# Minibinder edits against a SKP1-like protein

The target is a SKP1-like protein from Erythroxylum novogranatense.

Target sequence: MASTDDKVILKSSEGECFEVDMAVACHLQIVKSVLEDCEGSSDKVVSLFVVEAKYVAMIIEYYKTYVELEEKHEEGGFEEKLKEFEKQFLEQIDKIELKGLVMAVNYLNAPAMFDAVCTTIAKHIENKSVEYVREYFGIVNDFTPEEEAQIREEHRWAYDGVNDD

Starting binder, 84 residues: MSEEAEELAEVIEEMIEVAAERLESGEIDEEKFERIAGRLEDALKILKKDGRKAAVKKLRELLEDPEVREAYIEAQRRFARRRR

All structures and outcomes here are computational predictions, untested by experiment.

## p.Glu14Phe, p.Arg52His, p.Arg83His

This variant is predicted to bind better than the starting design and becomes the template for further edits. In binder helix 3, His52 keeps arginine's hydrogen bond to the backbone of target Ser13 and rests against that serine instead of target Glu14. Binder positions 14 and 83 make no lasting contact before or after. No single edit can take the credit.

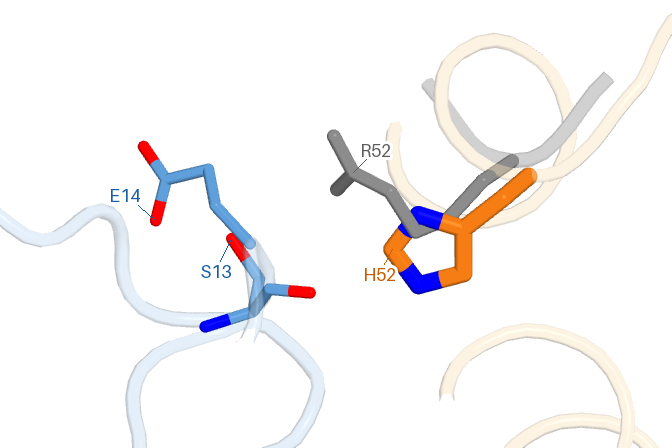
The p.Arg52His edit beside target Ser13 and Glu14, with the old side chain gray, the new one orange and target residues blue. Only one of the repeated predictions is pictured each time, with dashes for its possible hydrogen bonds; only those that persist from model to model count as bonds in the text.

## p.Glu4Asp, p.Glu64His, p.Gln76Leu

With these edits, predicted recognition of the target continues about unaltered, and the template stays. The shorter Asp4 only grazes the target. Leu76, in helix 4, still meets target Phe49 but cannot make glutamine's hydrogen bond to the target's Ser47 backbone. Binder Glu3 and His52 also lose polar contacts. His64 gains a hydrogen bond to the backbone of target Asp142, so gains may offset losses.

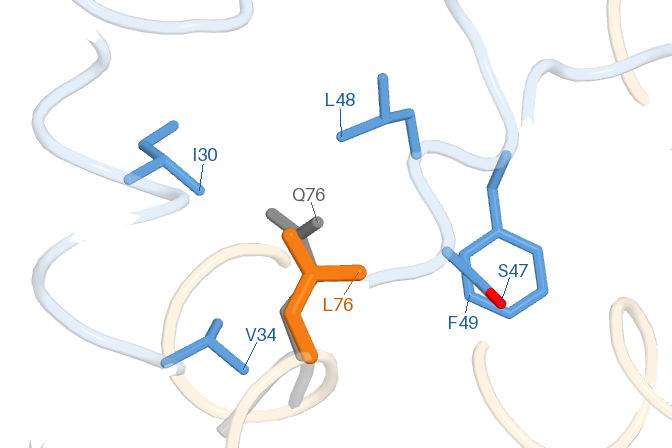
The p.Gln76Leu edit near target Ser47, Leu48 and Phe49.

## p.Leu8Phe, p.Val56Ala, p.Gln76Glu

Computed against the template, the outcome is strongly negative for binding. Phe8 and Glu76 still lie against target Phe49, but Ala56 hardly reaches target Val50, which valine covered. Glu76, lacking an amide to donate from, loses the hydrogen bond to target Ser47, and binder Arg60 loses its salt bridge with target Glu52. Thinner packing and a charge beside a nonpolar patch could both contribute.

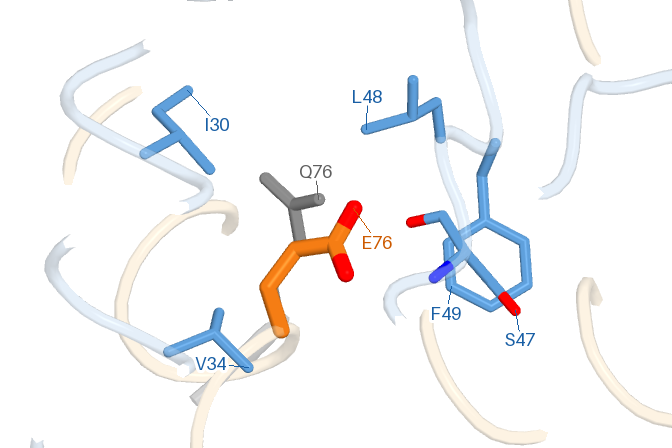
The p.Gln76Glu edit near target Ser47, Leu48 and Phe49.

## p.Val56Ile, p.Tyr72Phe, p.Gln76Met

These edits sharply reduce predicted binding relative to the template. The variant cannot be placed reliably, so its contacts are unknown. In the template, Val56 sits against target Val50, while Tyr72 and Gln76 hydrogen-bond to the backbone of target Leu48 and Ser47. Phenylalanine and methionine lack those polar groups, and losing both bonds may be too much.

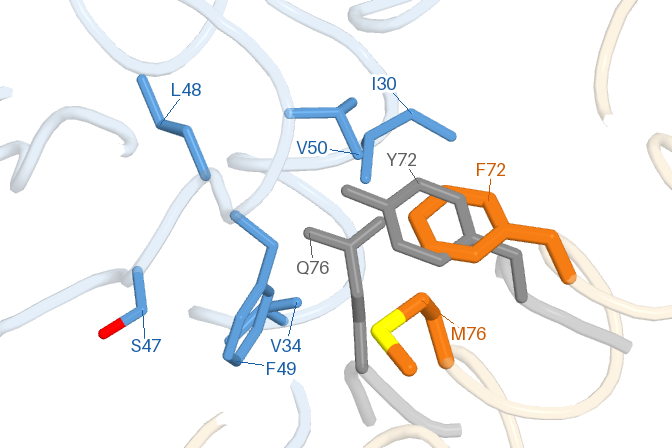
The p.Gln76Met and p.Tyr72Phe edits near target Ser47, Leu48 and Phe49, with the variant overlaid on the template's pose.

## p.Arg69Ile

Within the binder, this edit decreases predicted affinity. Arg69, in helix 4, brushes target Asn106 and Tyr107 in the template and hydrogen-bonds to their backbone in the starting design. Ile69 makes no lasting contact, which suggests that arginine's reach and polar tip are useful even where it touches lightly.

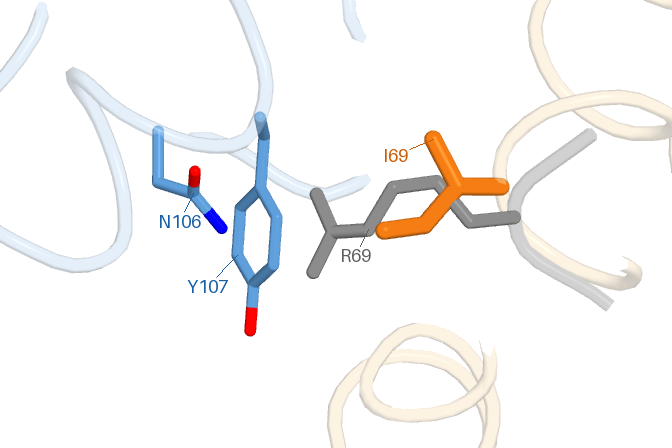
The p.Arg69Ile edit near target Asn106 and Tyr107.

## p.Val11Ile

The p.Val11Ile variant is predicted to bind worse than the template. Both side chains, in helix 1, lie against target Phe49, but with isoleucine the neighbouring binder Leu8 loses its contact with that ring. The extra carbon may disturb an already snug fit.

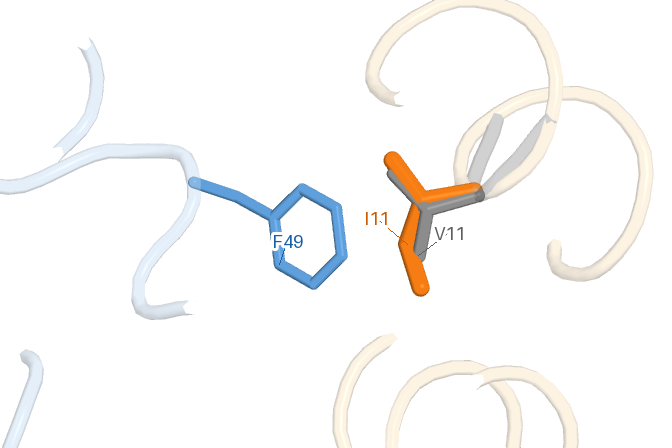
The p.Val11Ile edit beside target Phe49, with the template overlaid on the new pose.

## p.Glu7Asp, p.Arg60Phe, p.Phe79Gly

If these edits are made, predicted recognition deteriorates severely. No trustworthy pose emerges. In the template, Glu7 pairs with target Lys11, Phe79 meets target Phe49, and Arg60 both hydrogen-bonds to the backbone of target Val50 and pairs with target Glu52. The edits shorten the acid, remove a ring and discard arginine's charge; their separate costs are unknown.

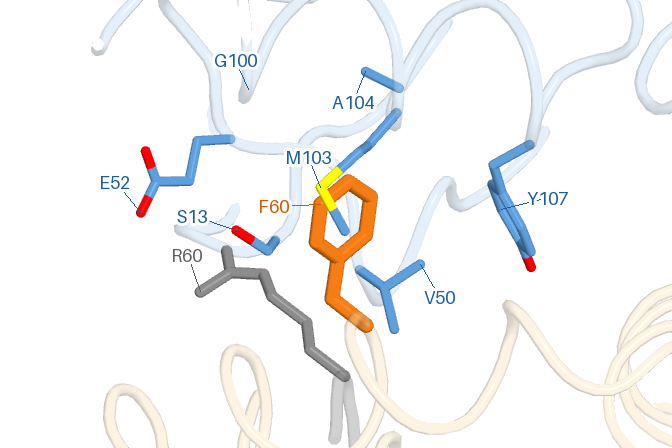
The p.Arg60Phe edit near target Val50, Glu52 and Tyr107.

## p.Val11Ser, p.Arg60Ile, p.Tyr72Phe

Compared with the template, the computed effect on binding is strongly negative. Ile60 still contacts target Val50 and Tyr107 but loses arginine's hydrogen bond and salt bridge. Phe72 stays against target Phe49 without the bond to the target's Leu48 backbone, and Ser11 offers that ring a small polar side chain. Packing alone seems unable to replace the polar anchors.

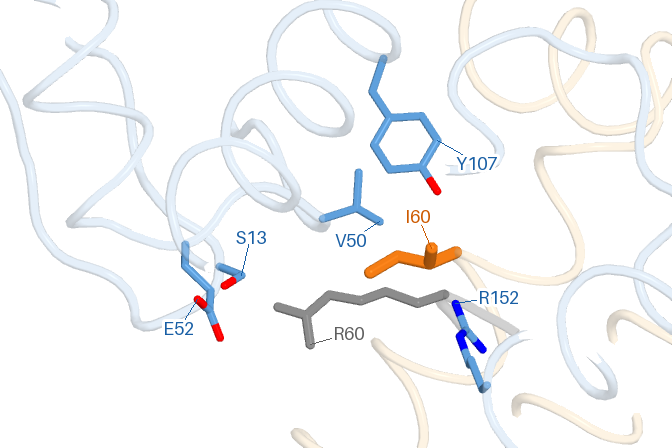
The p.Arg60Ile edit near target Val50, Glu52 and Tyr107.

## p.Arg77Lys

This edit improves predicted binding, and the variant becomes the template. Arg77, in helix 4, hydrogen-bonds to target Ser33 and forms a salt bridge with target Asp37. Lys77 keeps the hydrogen bond and lies against target Ser33, Val34 and Asp37, though without a distinct salt bridge. The slimmer side chain may fit this target helix better while keeping positive charge near the acid.

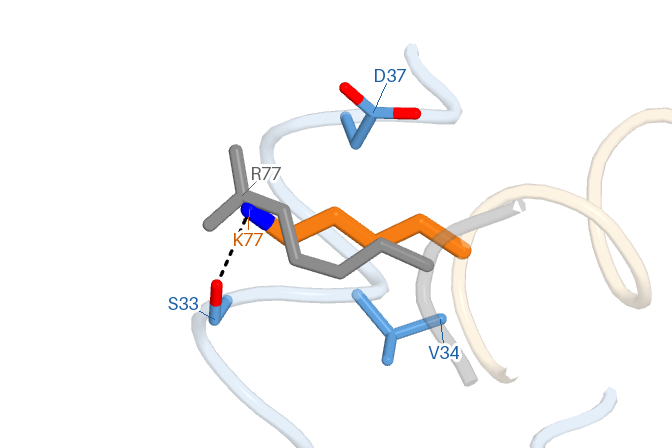
The p.Arg77Lys edit beside target Ser33, Val34 and Asp37.

## p.Glu4Val, p.Tyr72Trp, p.Lys77Gln

Together these edits decrease the binder's predicted affinity. Val4 only skims target Glu14 and Gly15. The bulkier Trp72 leaves target Leu48 and Phe49 for target Tyr107, and binder Gln76 loses its bond to target Ser47. Neutral Gln77 bonds to the backbone of target Ser33 but no longer meets target Asp37. Either helix 4 edit could plausibly contribute.

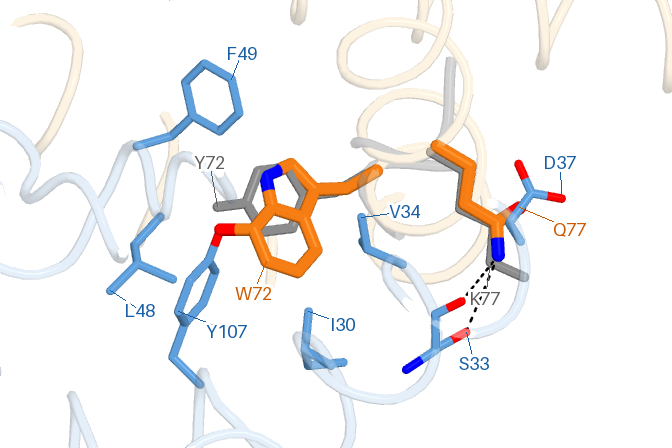
The p.Lys77Gln and p.Tyr72Trp edits among target Ser33, Asp37, Phe49 and Tyr107.

## p.Leu23Ala, p.Asp42Glu, p.Ala80Gln

This variant is expected to bind worse than the template. Binder positions 23 and 42 have no lasting target contact either way. Gln80, in helix 4, settles against target Val34 and Cys38, which alanine only grazes, and hydrogen-bonds to the backbone of target Val45. These added contacts do not explain the decline.

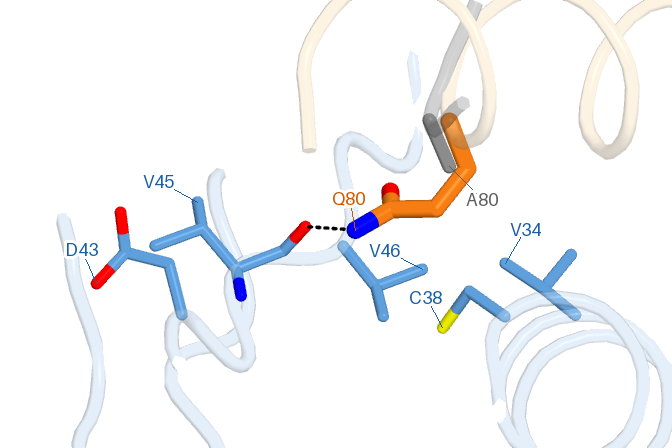
The p.Ala80Gln edit near target Val34, Cys38 and Val45.

## p.Val56Ala, p.Tyr72Phe, p.Phe79Arg

With these edits, recognition is expected to deteriorate greatly. Ala56 nearly loses target Val50, Phe72 lacks the hydroxyl that bonds to target Leu48, and Arg79 replaces an aromatic partner of target Phe49 with a charged one. Binder Arg60 loses its salt bridge and Gln76 its hydrogen bond. New contacts from binder Glu7 and Arg69 apparently cannot compensate.

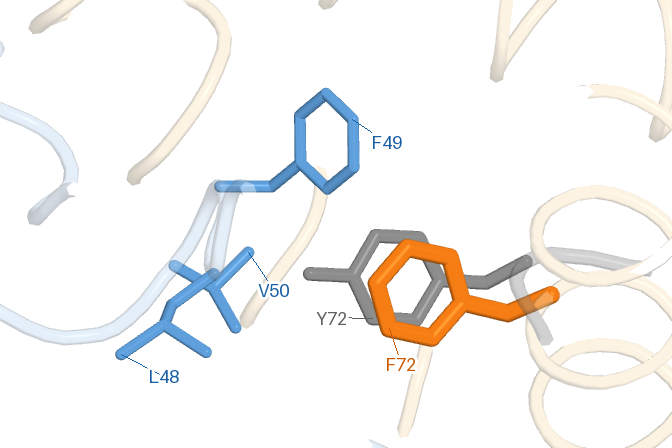
The p.Tyr72Phe edit beside target Leu48, Phe49 and Val50.

## p.Glu27Lys

Against the template, the computed outcome is flat for binding, so the edit is not kept. Position 27 lies in a binder loop away from the target, which probably explains why reversing its charge matters little.

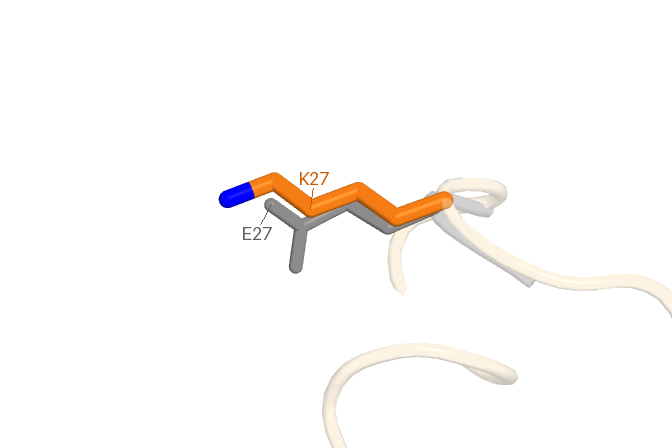
The p.Glu27Lys edit, with no target residue near enough to draw.

## p.Ile73Thr

This edit does essentially nothing to predicted binding, and the template stays. Ile73, in helix 4, rests on target Ile30, whereas the smaller, more polar threonine only brushes target Ile30 and Ser33. That hydrophobic contact appears to contribute little.

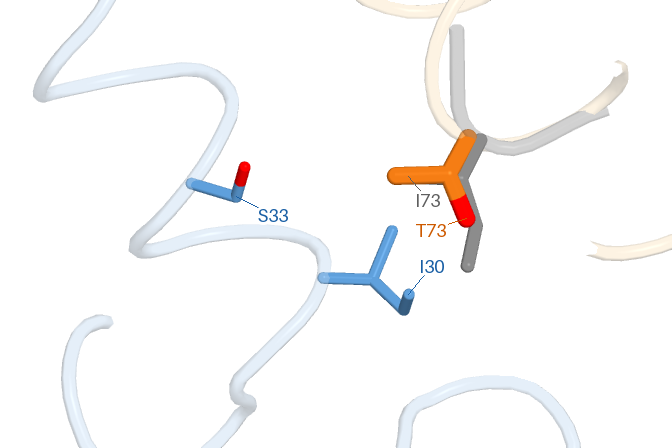
The p.Ile73Thr edit near target Ile30 and Ser33.

## p.His52Gln

This edit leaves predicted affinity about the same and is not carried forward. Gln52 gives up histidine's packing against target Ser13 but keeps the hydrogen bond to its backbone. Arginine, histidine and glutamine all make this bond, so the ring seems dispensable.

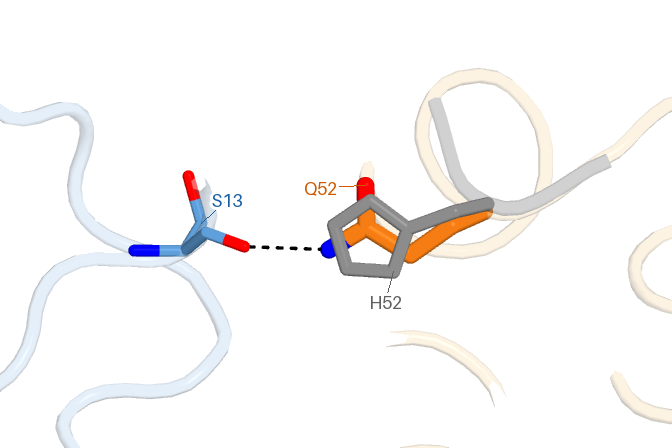
The p.His52Gln edit beside target Ser13.

## p.Glu4Ala

The p.Glu4Ala variant is predicted to bind about as well as the template, which stays. Glu4, near the start of helix 1, lies against target Glu14 and Gly15, while alanine makes only glancing contact. An acid resting beside another acid may have little to offer.

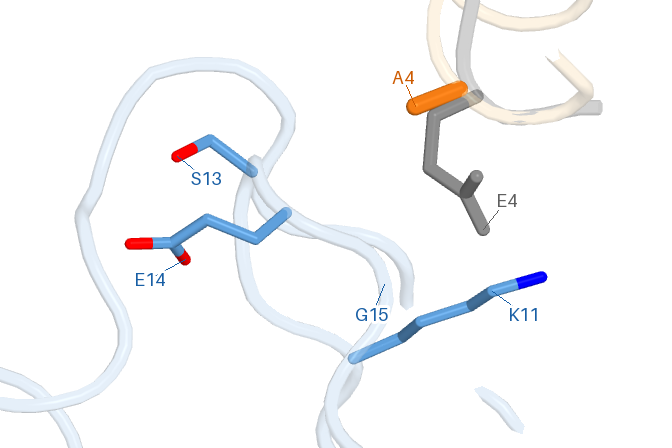
The p.Glu4Ala edit near target Ser13, Glu14 and Gly15.

## p.Lys77Glu

If this edit is made, predicted recognition deteriorates. Glu77 still hydrogen-bonds to target Ser33 and meets target Val34, but it brings negative charge close to target Asp37. Repulsion is the likely cause, since the hydrogen bond survives.

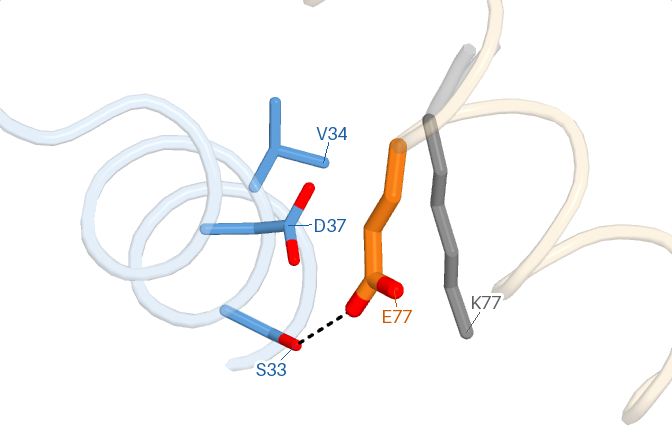
The p.Lys77Glu edit beside target Ser33, Val34 and Asp37.

## p.Leu59Tyr, p.Lys77Met, p.Ala80Val

Computed against the template, these edits are strongly negative for binding. The variant has no dependable pose. Tyr59 adds bulk where leucine meets target Val50, Met77 removes the charge and hydrogen-bond donor facing target Ser33 and Asp37, and Val80 enlarges a residue near target Val34 and Cys38. The cause cannot be narrowed to one edit.

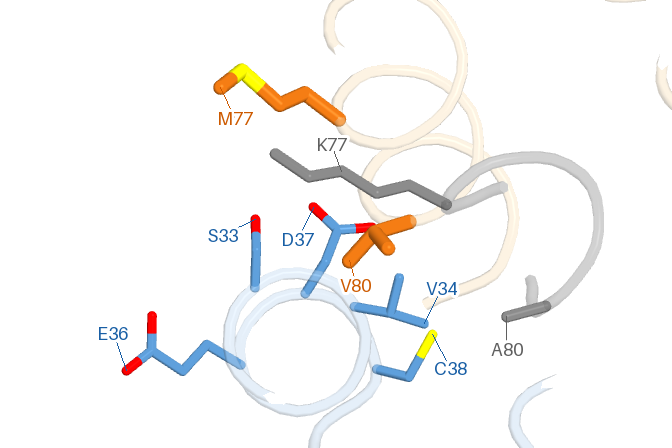
The p.Lys77Met and p.Ala80Val edits near target Ser33, Val34, Asp37 and Cys38, with the variant overlaid on the template's pose.

## Final design

The best design carries p.Glu14Phe, p.Arg52His, p.Arg77Lys and p.Arg83His. It is predicted to bind better than the starting design, with a confidently modelled interface.

Final sequence: MSEEAEELAEVIEFMIEVAAERLESGEIDEEKFERIAGRLEDALKILKKDGHKAAVKKLRELLEDPEVREAYIEAQKRFARRHR

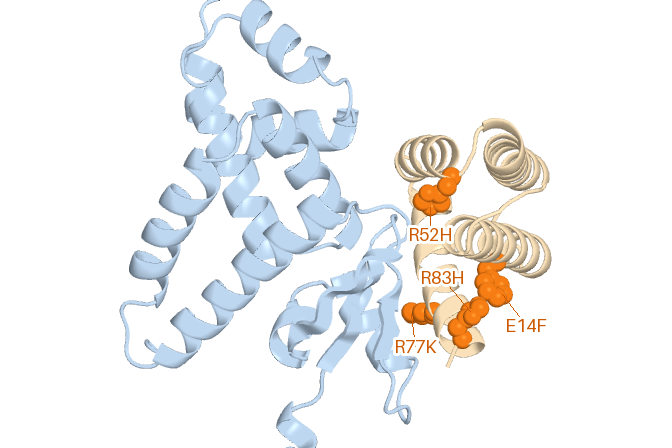
The final complex, with the target pale blue, the binder pale orange and side chains that differ from the start as orange spheres.

## What the target wants

The predictions favor close nonpolar packing around target Phe49 and Val50. Binder Leu8, Val11, Tyr72 and Phe79 surround the phenylalanine, and Val56, Leu59 and Leu63 cover the valine. Size appears to matter, since even isoleucine at position 11 is unfavorable.

They also favor polar side chains that reach the target's backbone, notably binder Arg60 to target Val50, Tyr72 to target Leu48 and Arg69 to target Asn106. Every design replacing one of these is predicted to fare worse, although only Arg69 is tested alone. The bond from binder Gln76 to target Ser47 can be lost without net cost in one combination.

At binder position 77, facing target Asp37, the predictions prefer lysine to both arginine and glutamate. The final design also pairs binder Glu3 and Glu7 with target Lys11, Arg60 with target Glu52, and Arg81 with target Asp37. Binder positions 4, 27, 52 and 73 tolerate the single edits tried.

The predictions argue against an acid at position 77, against reshaping the packing around target Phe49 and Val50, and against trading polar anchors for purely hydrophobic side chains.